The binder covered a surface made largely of two target strands, one in the middle of the chain and one at its C-terminal end, with neighbouring helices and loops. The target was an HTH cro/C1-type domain-containing protein from candidate-phyla bacteria, and the binder was a 63-residue minibinder. Structures and the effects of substitutions were all inferred from computation, and nothing was measured.

Target: MNNNYIGENIKIYRERQNLTQQQLADKIGKTWEMISRYERGVSSPLNQLESLAKALNTTPSDLLNDITDGSIKMNFSRVPLFTTIPNNFVFNKSNTYLFYNAPDWVLSVDPEAFALDMVVIDGSKGIMYVSPNSEINLNDMVLIREDNGLKIESVKTFKGINILGKLLAQEMRY

Starting binder: MSKYRYMYFDRPPNGGSPARYELDIEVVDGDVTADVIIDGEEMEVVSASASDNSITLRIRRKR

Structure prediction before any mutation:
């Protein structure tokens, strides 16, 4: 394990607290030169990890966290797009010739997911991604059929049986 | 200049607990910046990059 990412974390947390190296050093009874050595990876901060974490209002665990372990990656793939309500409210790829370039996790949640232009719901700008096959939980938002239109409802407040699908995400472009 | 806002009602593909994600992403001349909020908590974006057909963000909690 390279001590350099720990030193980088010390610097990041120090700068968030608006502390100079001298001010951090004072908090833990060290010199600013020693803080500089920790941050540059020239000296190991491990003997001071608890003191540093306390001074930086964080945990030793956070200082040891390798930044490269956390990421969000979005590749894009085509999904069927609806800019009008299809016959009998059947939202599948055979009922549109349009597609939209969506984050691919949409399809990983549901290969039958589709994109709906918000103009169809309330005239607003944006794209709504809907999953017809996902399990619906209490905190979800859902697309419902209401008469000859569409509506978005919270599962907590909706008691009907005409759910067309679960809302996965909303996208706006400026 | 390209600006996007994504509101996710489920977690992104890299796992984790179900959460509400808000990603504001701006791409200018191939440079990517982003603001990331998870369940109302503003996250630190450690790095952001774009390639041909993807956007990659590295994030962690602010503390």
């Amino acid at each position: 394990m390279n001590n350099n990412y720990i030193g980088e974390n010390i610097k990041i947390y120090r700068e968030r607290q608006n502390l100079t190296q001298q001010q951090l050093a004072d908090k833990i009874g060290k010199t600013w030169e020693m803080i500089s050595r920790y941050e540059r990876g020239v000296s190991s901060p491990l003997n001071q990890l608890e003191s540093l974490a306390k001074a930086l209002n964080t945990t030793p665990s956070d200082l040891l966290n390798d930044i490269t372990d956390g990421s969000i990656k979005m590749n894009f793939s085509r999904v069927p797009l609806f800019t009008t309500i299809p016959n009998n409210f059947v939202f599948n790829k055979s009922n549109t010739y349009l597609f939209y370039n969506a984050p691919d996790w949409v399809l990983s949640v549901d290969p039958e997911a589709f994109a709906l232009d918000m103009v169809v719901i309330d005239g607003s700008k944006g794209i709504m991604y809907v999953s017809p096959n996902s399990e619906i939980n209490l905190n979800d938002m859902v697309l419902i059929r209401e008469d000859n239109g569409l509506k978005i409802e919270s599962v907590k407040t909706f008691k009907g049986i005409n759910i067309l699908g679960k809302l996965l995400a909303q996208e706006m472009r400026y | 200049m390209s600006k996007y806002r994504y509101m996710y009602f489920d977690r992104p593909p890299n796992g984790g607990s179900p959460a509400r994600y808000e990603l504001d992403i701006e791409v200018v001349d191939g440079d990517v910046t982003a603001d990331v909020i998870i369940d109302g908590e503003e996250m630190e974006v450690v790095s952001a990059s774009a390639s041909d057909n993807s956007i990659t963000l590295r994030i962690r909690r602010k503390r």

At the outset, the binder's first strand paired with the target's terminal strand, around Gln170 to Tyr174, and its fifth strand paired with target Ile72 and Met74. The starting design served as the running best.

## Candidate 1

The binder took valine in place of Glu44, tryptophan in place of Val46, alanine in place of Ile55 and alanine in place of Arg60. On the target, Glu44 had formed a salt bridge with Arg16, Ile55 had packed against Met74 and Phe76, and Val46 and Arg60 had touched Ile67. Together, the substitutions weakened predicted binding. No reliable pose emerged, and none could be blamed individually.

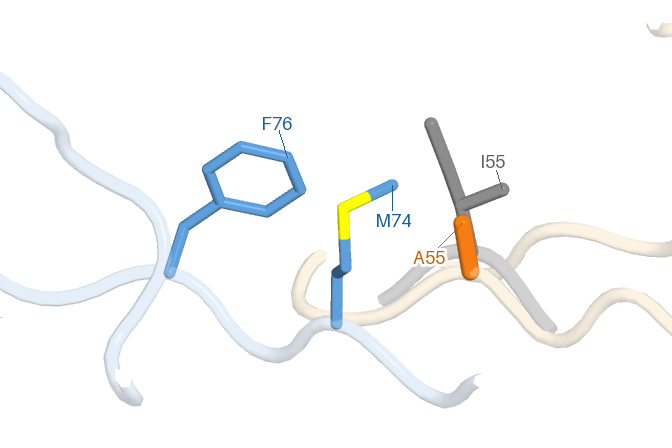
Alanine in place of Ile55, overlaid on the earlier pose near target Met74 and Phe76, with the old side chain gray, the new orange and target residues blue. The close-ups each come from a single predicted structure, whose polar contacts are dashed; the description keeps to bonds found in a majority of the models.

## Candidate 2

Proline went in place of Phe9, a loop residue that had lain against target Leu167 through Gln170 and made a backbone hydrogen bond with Leu168. Predicted affinity fell, and the pose was uncertain. Proline has neither an aromatic ring nor a backbone NH, and either absence could have mattered.

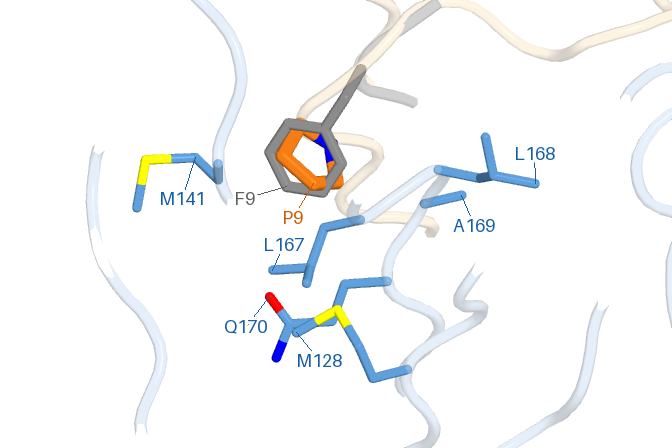
Proline in place of Phe9, overlaid on the earlier pose near target Leu167 through Gln170.

## Candidate 3

Aspartate went in place of fifth-strand Thr56, which had grazed target Ile72 and Lys73. This was a neutral change for predicted binding, and it was not kept. Asp56 packed against Lys73 and binder Phe9 reached target Met128, but binder Leu23 and Ile55 stopped packing on target Met74. Gains and losses may have cancelled.

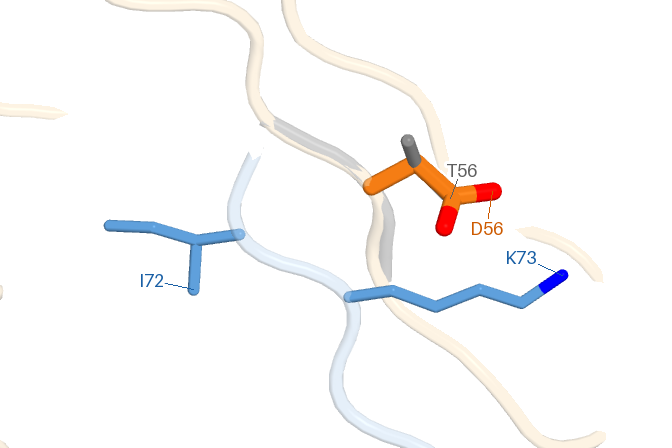
Aspartate in place of Thr56, beside target Ile72 and Lys73.

## Candidate 4

This candidate had leucine in place of Tyr4, phenylalanine in place of Arg5, asparagine in place of Met7 and tyrosine in place of Arg61. The first three had lined the target's terminal strand, at Arg173, Met172 and Gln170 respectively, while Arg61 had no stable contact. The variant was predicted to bind worse and could not be placed confidently. Disturbed strand pairing was one possible cause.

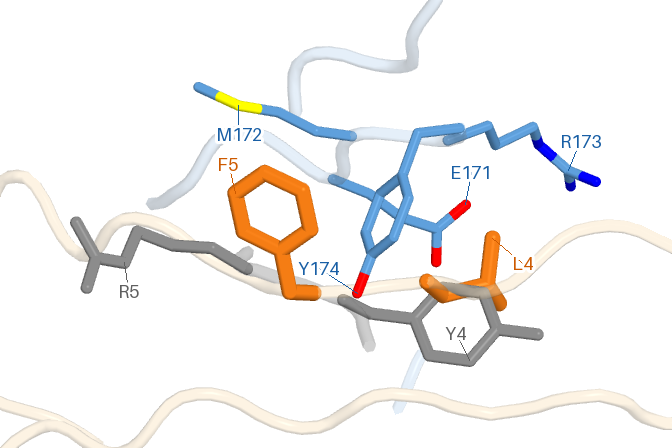
Phenylalanine in place of Arg5 and leucine in place of Tyr4, with target Glu171 through Tyr174.

## Candidate 5

Leucine went in place of Tyr6, valine in place of Ile55, asparagine in place of Leu57 and methionine in place of Arg60. Tyr6 had touched target Pro103 and Glu171, Ile55 and Leu57 had paired with target Met74 and Ile72, and Arg60 had hydrogen-bonded to target Asn9. The combination weakened modelled binding and left no dependable pose. With both contacting strands altered, the cause could not be localized.

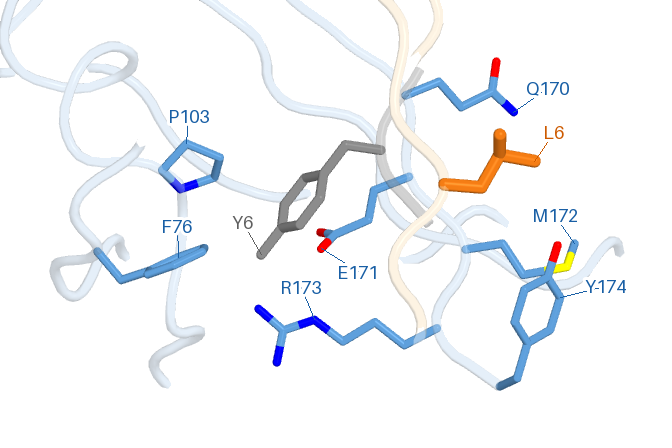
Leucine in place of Tyr6, near target Phe76, Pro103 and Glu171.

## Candidate 6

Tryptophan went in place of Met43, a loop residue with no lasting target contact. Predicted affinity improved, and this became the running best. Trp43 only brushed target Asp69, but the pose shifted. Binder Val46 and Arg58 now packed against target Thr68, and Arg58 formed a salt bridge with target Asp66, although binder Phe9 lost its packing on target Leu168. The benefit was probably indirect, arising from the new seating.

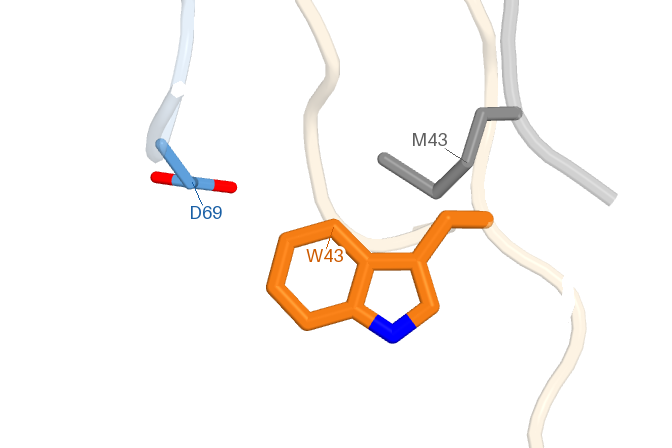
Tryptophan in place of Met43, near target Asp69.

## Candidate 7

Alanine went in place of Arg5, which had made a backbone hydrogen bond with target Met172 and packed against target Tyr174. This was a large setback for predicted binding, with no trustworthy pose. Alanine can make the same backbone bond, so the long side chain, able to lie along the tyrosine ring, probably mattered.

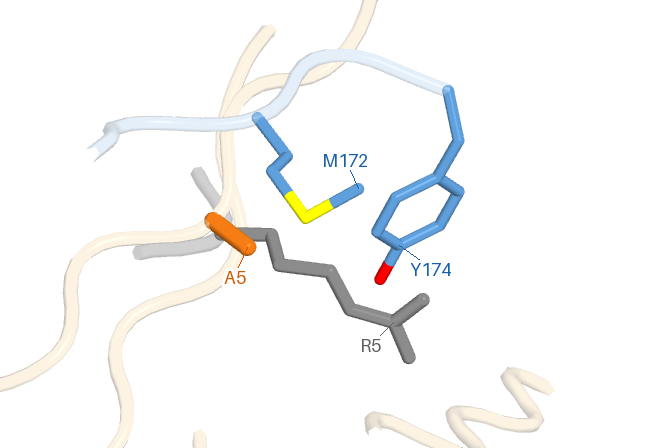
Alanine in place of Arg5, with target Met172 and Tyr174.

## Candidate 8

Glutamate went in place of Leu57, whose backbone had paired with target Ile72. The variant was predicted to bind far worse. The backbone bond survived, but binder Val46 lost its packing on target Ile12, as did binder Ile59 on target Gly70. A charge in these hydrophobic surroundings likely unsettled its neighbours.

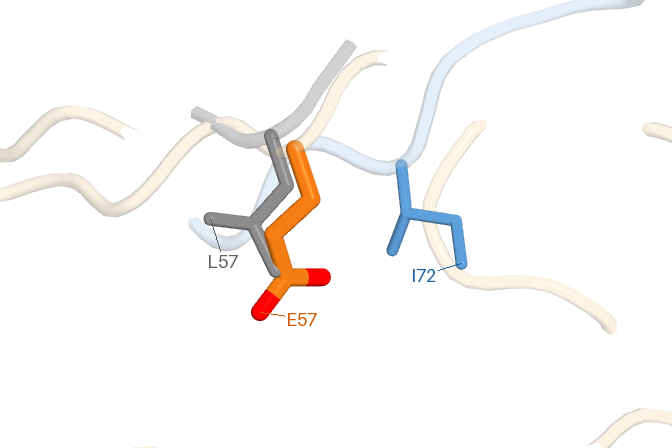
Glutamate in place of Leu57, beside target Ile72.

## Candidate 9

The substitutions were phenylalanine in place of Tyr4, histidine in place of Pro12, tryptophan in place of Ser54 and asparagine in place of Arg60. On the target, Tyr4 had touched Arg173, Ser54 had touched Asn75 and Arg60 had rested on Ile67 through Asp69; Pro12 had no regular partner. Predicted binding weakened sharply, and the pose was unresolved. Crowding by tryptophan or lost arginine packing could have contributed, but neither was isolated here.

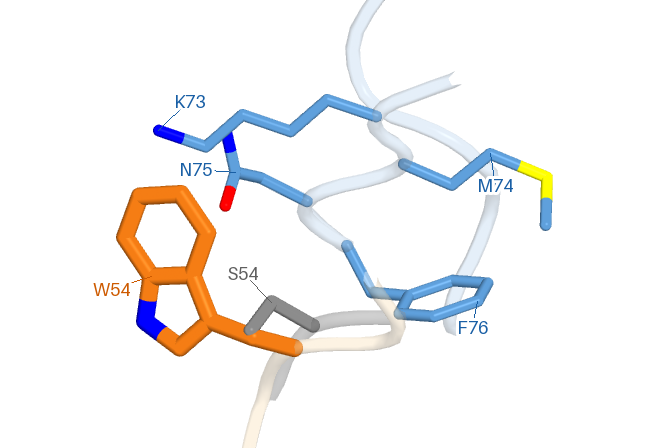
Tryptophan in place of Ser54, overlaid on the earlier pose near target Lys73 through Phe76.

## Candidate 10

Asparagine went in place of Arg5, the partner of target Met172 and Tyr174. Predicted affinity dropped. Asn5 kept the backbone bond and packed against Met172, but no longer against Tyr174. Like alanine, it was probably too short to do arginine's job, though the penalty was smaller.

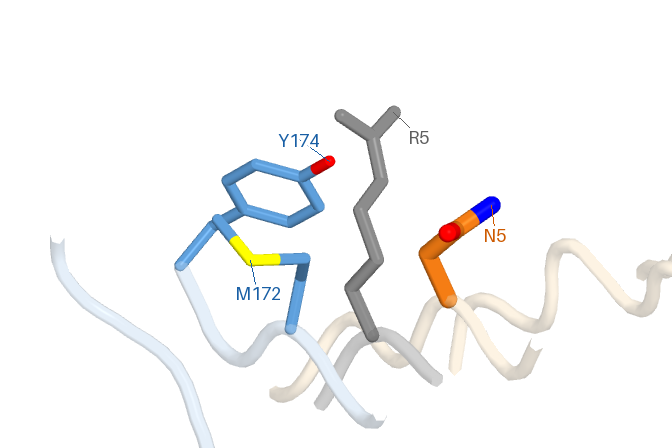
Asparagine in place of Arg5, with target Met172 and Tyr174.

## Candidate 11

The binder took aspartate in place of Met7, phenylalanine in place of Tyr8, serine in place of Pro12 and aspartate in place of Thr56. Met7 and Tyr8 had made backbone hydrogen bonds with target Gln170, Thr56 had skimmed target Ile72 and Lys73, and Pro12 had held no steady contact. The set was an improvement for predicted binding, and all four were carried into the running best.

Phe8 nestled among target Met74, Pro103, Trp105 and Ala169, a nonpolar pocket suited to a ring without a hydroxyl. Asp7 retained its backbone bond, Asp56 packed against Lys73 and Ser12 remained free. Binder Phe9 and Leu57 also gained packing on target Leu168 and Ile72, respectively. This candidate alone could not apportion the credit.

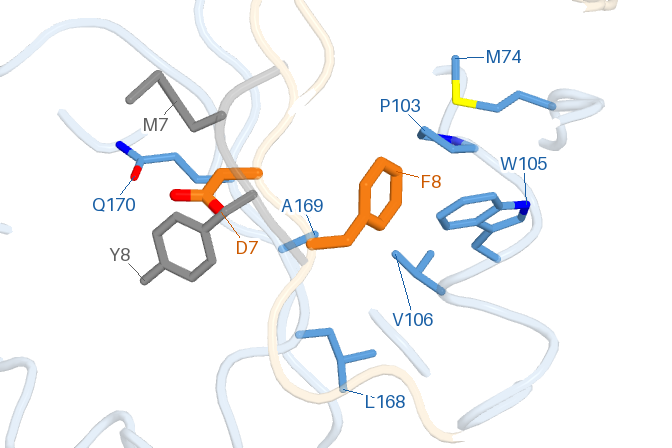
Phenylalanine in place of Tyr8 and aspartate in place of Met7, near target Met74, Pro103, Trp105, Ala169 and Gln170.

## Candidate 12

Tyrosine went back in place of Phe8, the occupant of that pocket. The variant was predicted to bind worse. Of the pocket's four target residues, Tyr8 packed only against Trp105, suggesting that its hydroxyl was hard to bury there. This reversal supported phenylalanine as a contributor to the preceding gain.

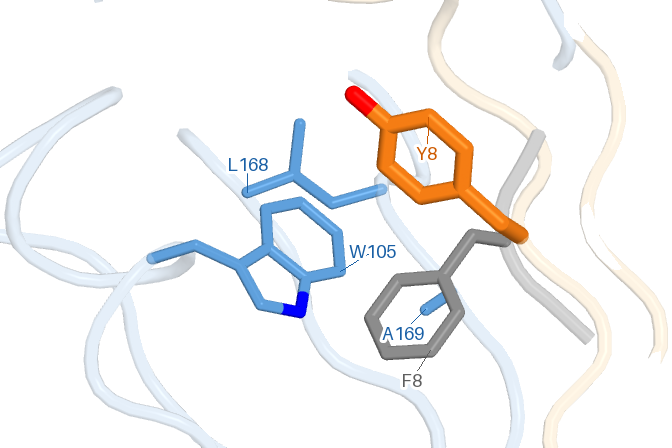
Tyrosine in place of Phe8, near target Trp105, Leu168 and Ala169.

## Candidate 13

Proline went in place of Phe9, which now spanned target Met128 and Leu167 through Gln170. The substitution weakened modelled binding, as it had in the starting design. Pro9 touched only Leu168 and lacked the backbone hydrogen bond to it, so both lost coverage and lost pairing probably counted.

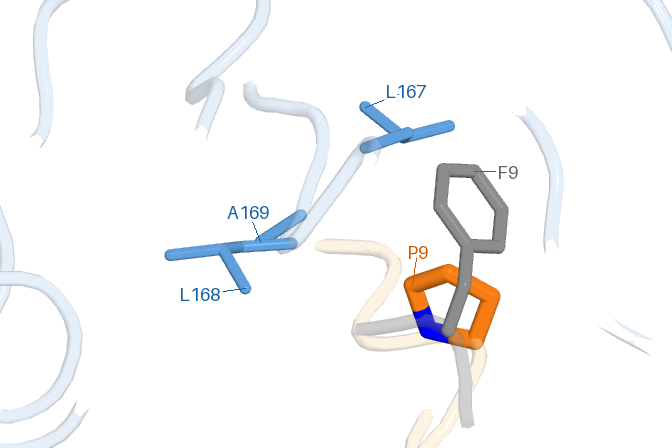
Proline in place of Phe9, beside target Leu167, Leu168 and Ala169.

## Candidate 14

Serine went in place of Gly16, a loop residue without a persistent target contact. Predicted affinity rose, and the variant became the running best. Ser16 made no steady contact either, so the interface did not explain the gain. Serine may have made the loop less flexible.

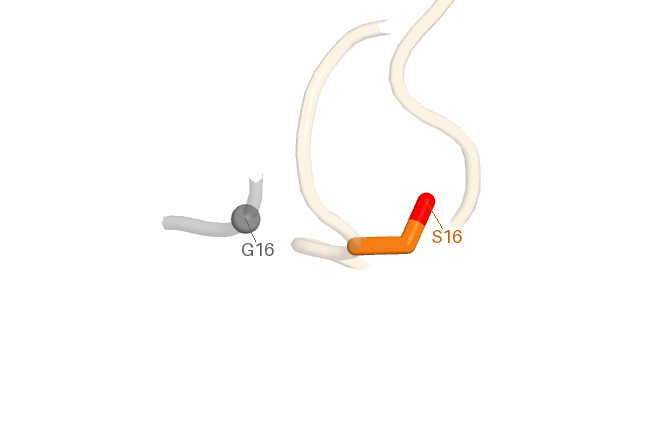
Serine in place of Gly16, with no target residue close enough to draw.

## Candidate 15

Lysine went in place of Ile59, which had made backbone hydrogen bonds with target Asp69 and Gly70 and packed against Gly70 and Ile72. This was a major setback for predicted binding, and no convincing pose was found. A flexible, charged side chain was probably a poor replacement for a branched hydrophobic one that favors strands.

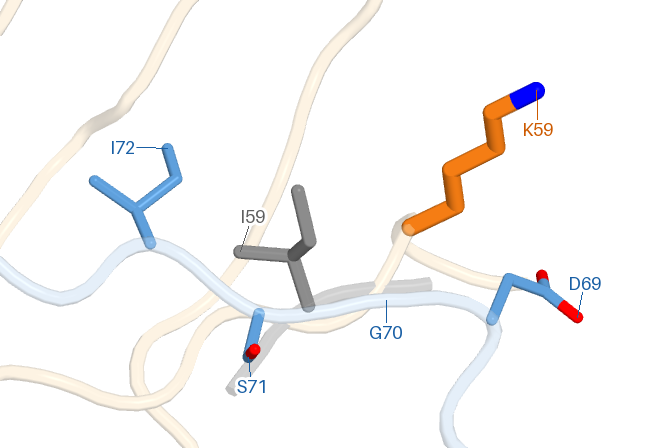
Lysine in place of Ile59, overlaid on the earlier pose near target Asp69 through Ile72.

## Candidate 16

Glutamine went in place of Phe9, which had covered target Met128, Leu167, Leu168 and Ala169. The variant was predicted to bind much worse. Gln9 preserved the backbone bond with Leu168 but none of the packing. Taken with the proline variants, this suggested that the ring's hydrophobic coverage mattered in its own right.

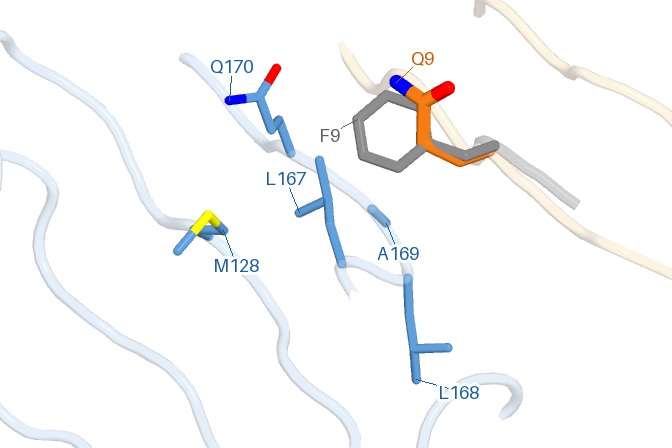
Glutamine in place of Phe9, near target Met128 and Leu167 through Gln170.

## Candidate 17

Alanine went in place of Arg60, which had packed against target Ile67 and Thr68 while sitting near the like charge of target Arg16. The substitution weakened predicted binding. Ala60 made only glancing contact with Ile67 through Asp69. New contacts elsewhere, including a hydrogen bond from binder Asp24 to target Tyr174, did not compensate. Arginine's packing apparently outweighed any repulsion.

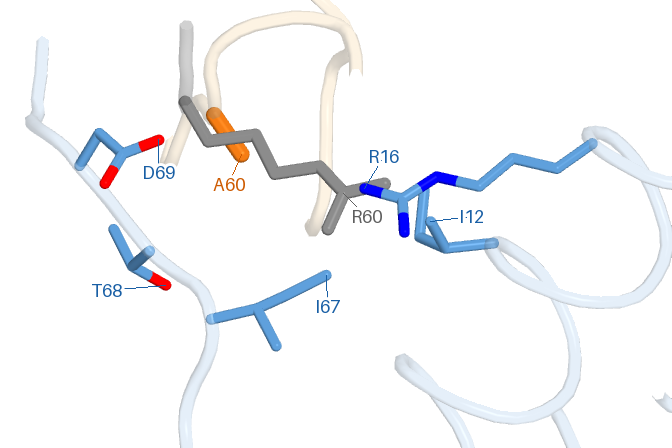
Alanine in place of Arg60, near target Arg16, Ile67, Thr68 and Asp69.

## Candidate 18

Phenylalanine went in place of Tyr6, serine in place of Asp10, isoleucine in place of Val36 and isoleucine in place of Leu57. On the target, Tyr6 had packed against Met74, Phe76, Pro103 and Glu171, Asp10 had formed a salt bridge with Lys166, and Val36 and Leu57 had touched Ile72. Predicted affinity fell steeply.

Phe6 and Ile36 preserved their predecessors' contacts, but Ser10 lost the salt bridge, Ile57 kept only its backbone bond, and binder Phe8 slipped off target Pro103. Any of these losses might have contributed.

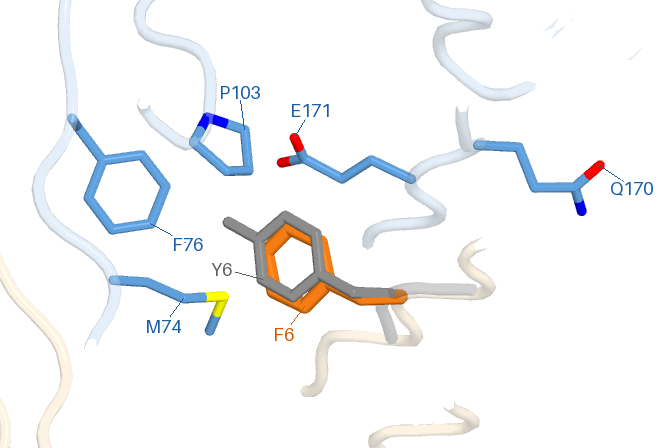
Phenylalanine in place of Tyr6, near target Met74, Phe76, Pro103 and Glu171.

## What the predictions favored

The overall best was candidate 14, carrying Asp7, Phe8, Ser12, Ser16, Trp43 and Asp56. It was predicted to bind far better than the start, with a confidently modelled interface.

Final binder: MSKYRYDFFDRSPNGSSPARYELDIEVVDGDVTADVIIDGEEWEVVSASASDNSIDLRIRRKR

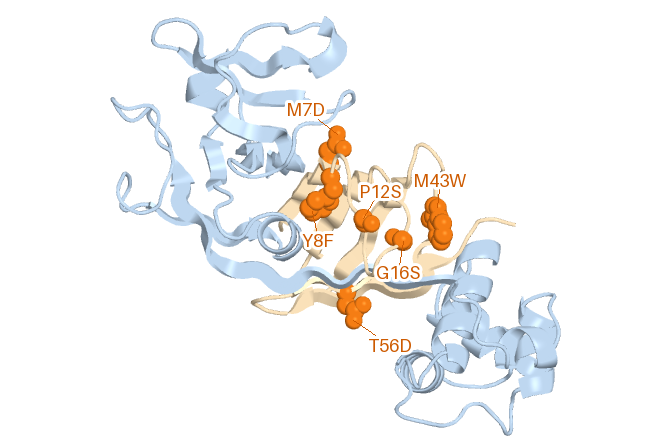
The final complex, with the target pale blue, the binder pale orange and side chains that differ from the start as orange spheres.

The predictions favored backbone pairing along both target strands, backed by well-fitted side chains. On the binder's first strand and adjoining loop, that meant a long arginine at position 5 against target Tyr174, phenylalanine at 8 in the pocket of target Met74, Pro103, Trp105 and Ala169, and phenylalanine at 9 over target Met128 and Leu167 through Ala169. On the fifth strand, it meant hydrophobic residues at 57 and 59 beside target Ile72, and arginine at 60 along target Ile67 and Thr68.

Tryptophan at binder position 43 and serine at 16 were also favored, apparently indirectly. Salt bridges from binder Asp10, Glu44 and Arg58 accompanied the best design but were never tested singly. The predictions argued against shortening binder positions 5 or 60, adding a hydroxyl at 8, putting proline or glutamine at 9, and introducing charge at 57 or 59, even where a backbone hydrogen bond survived.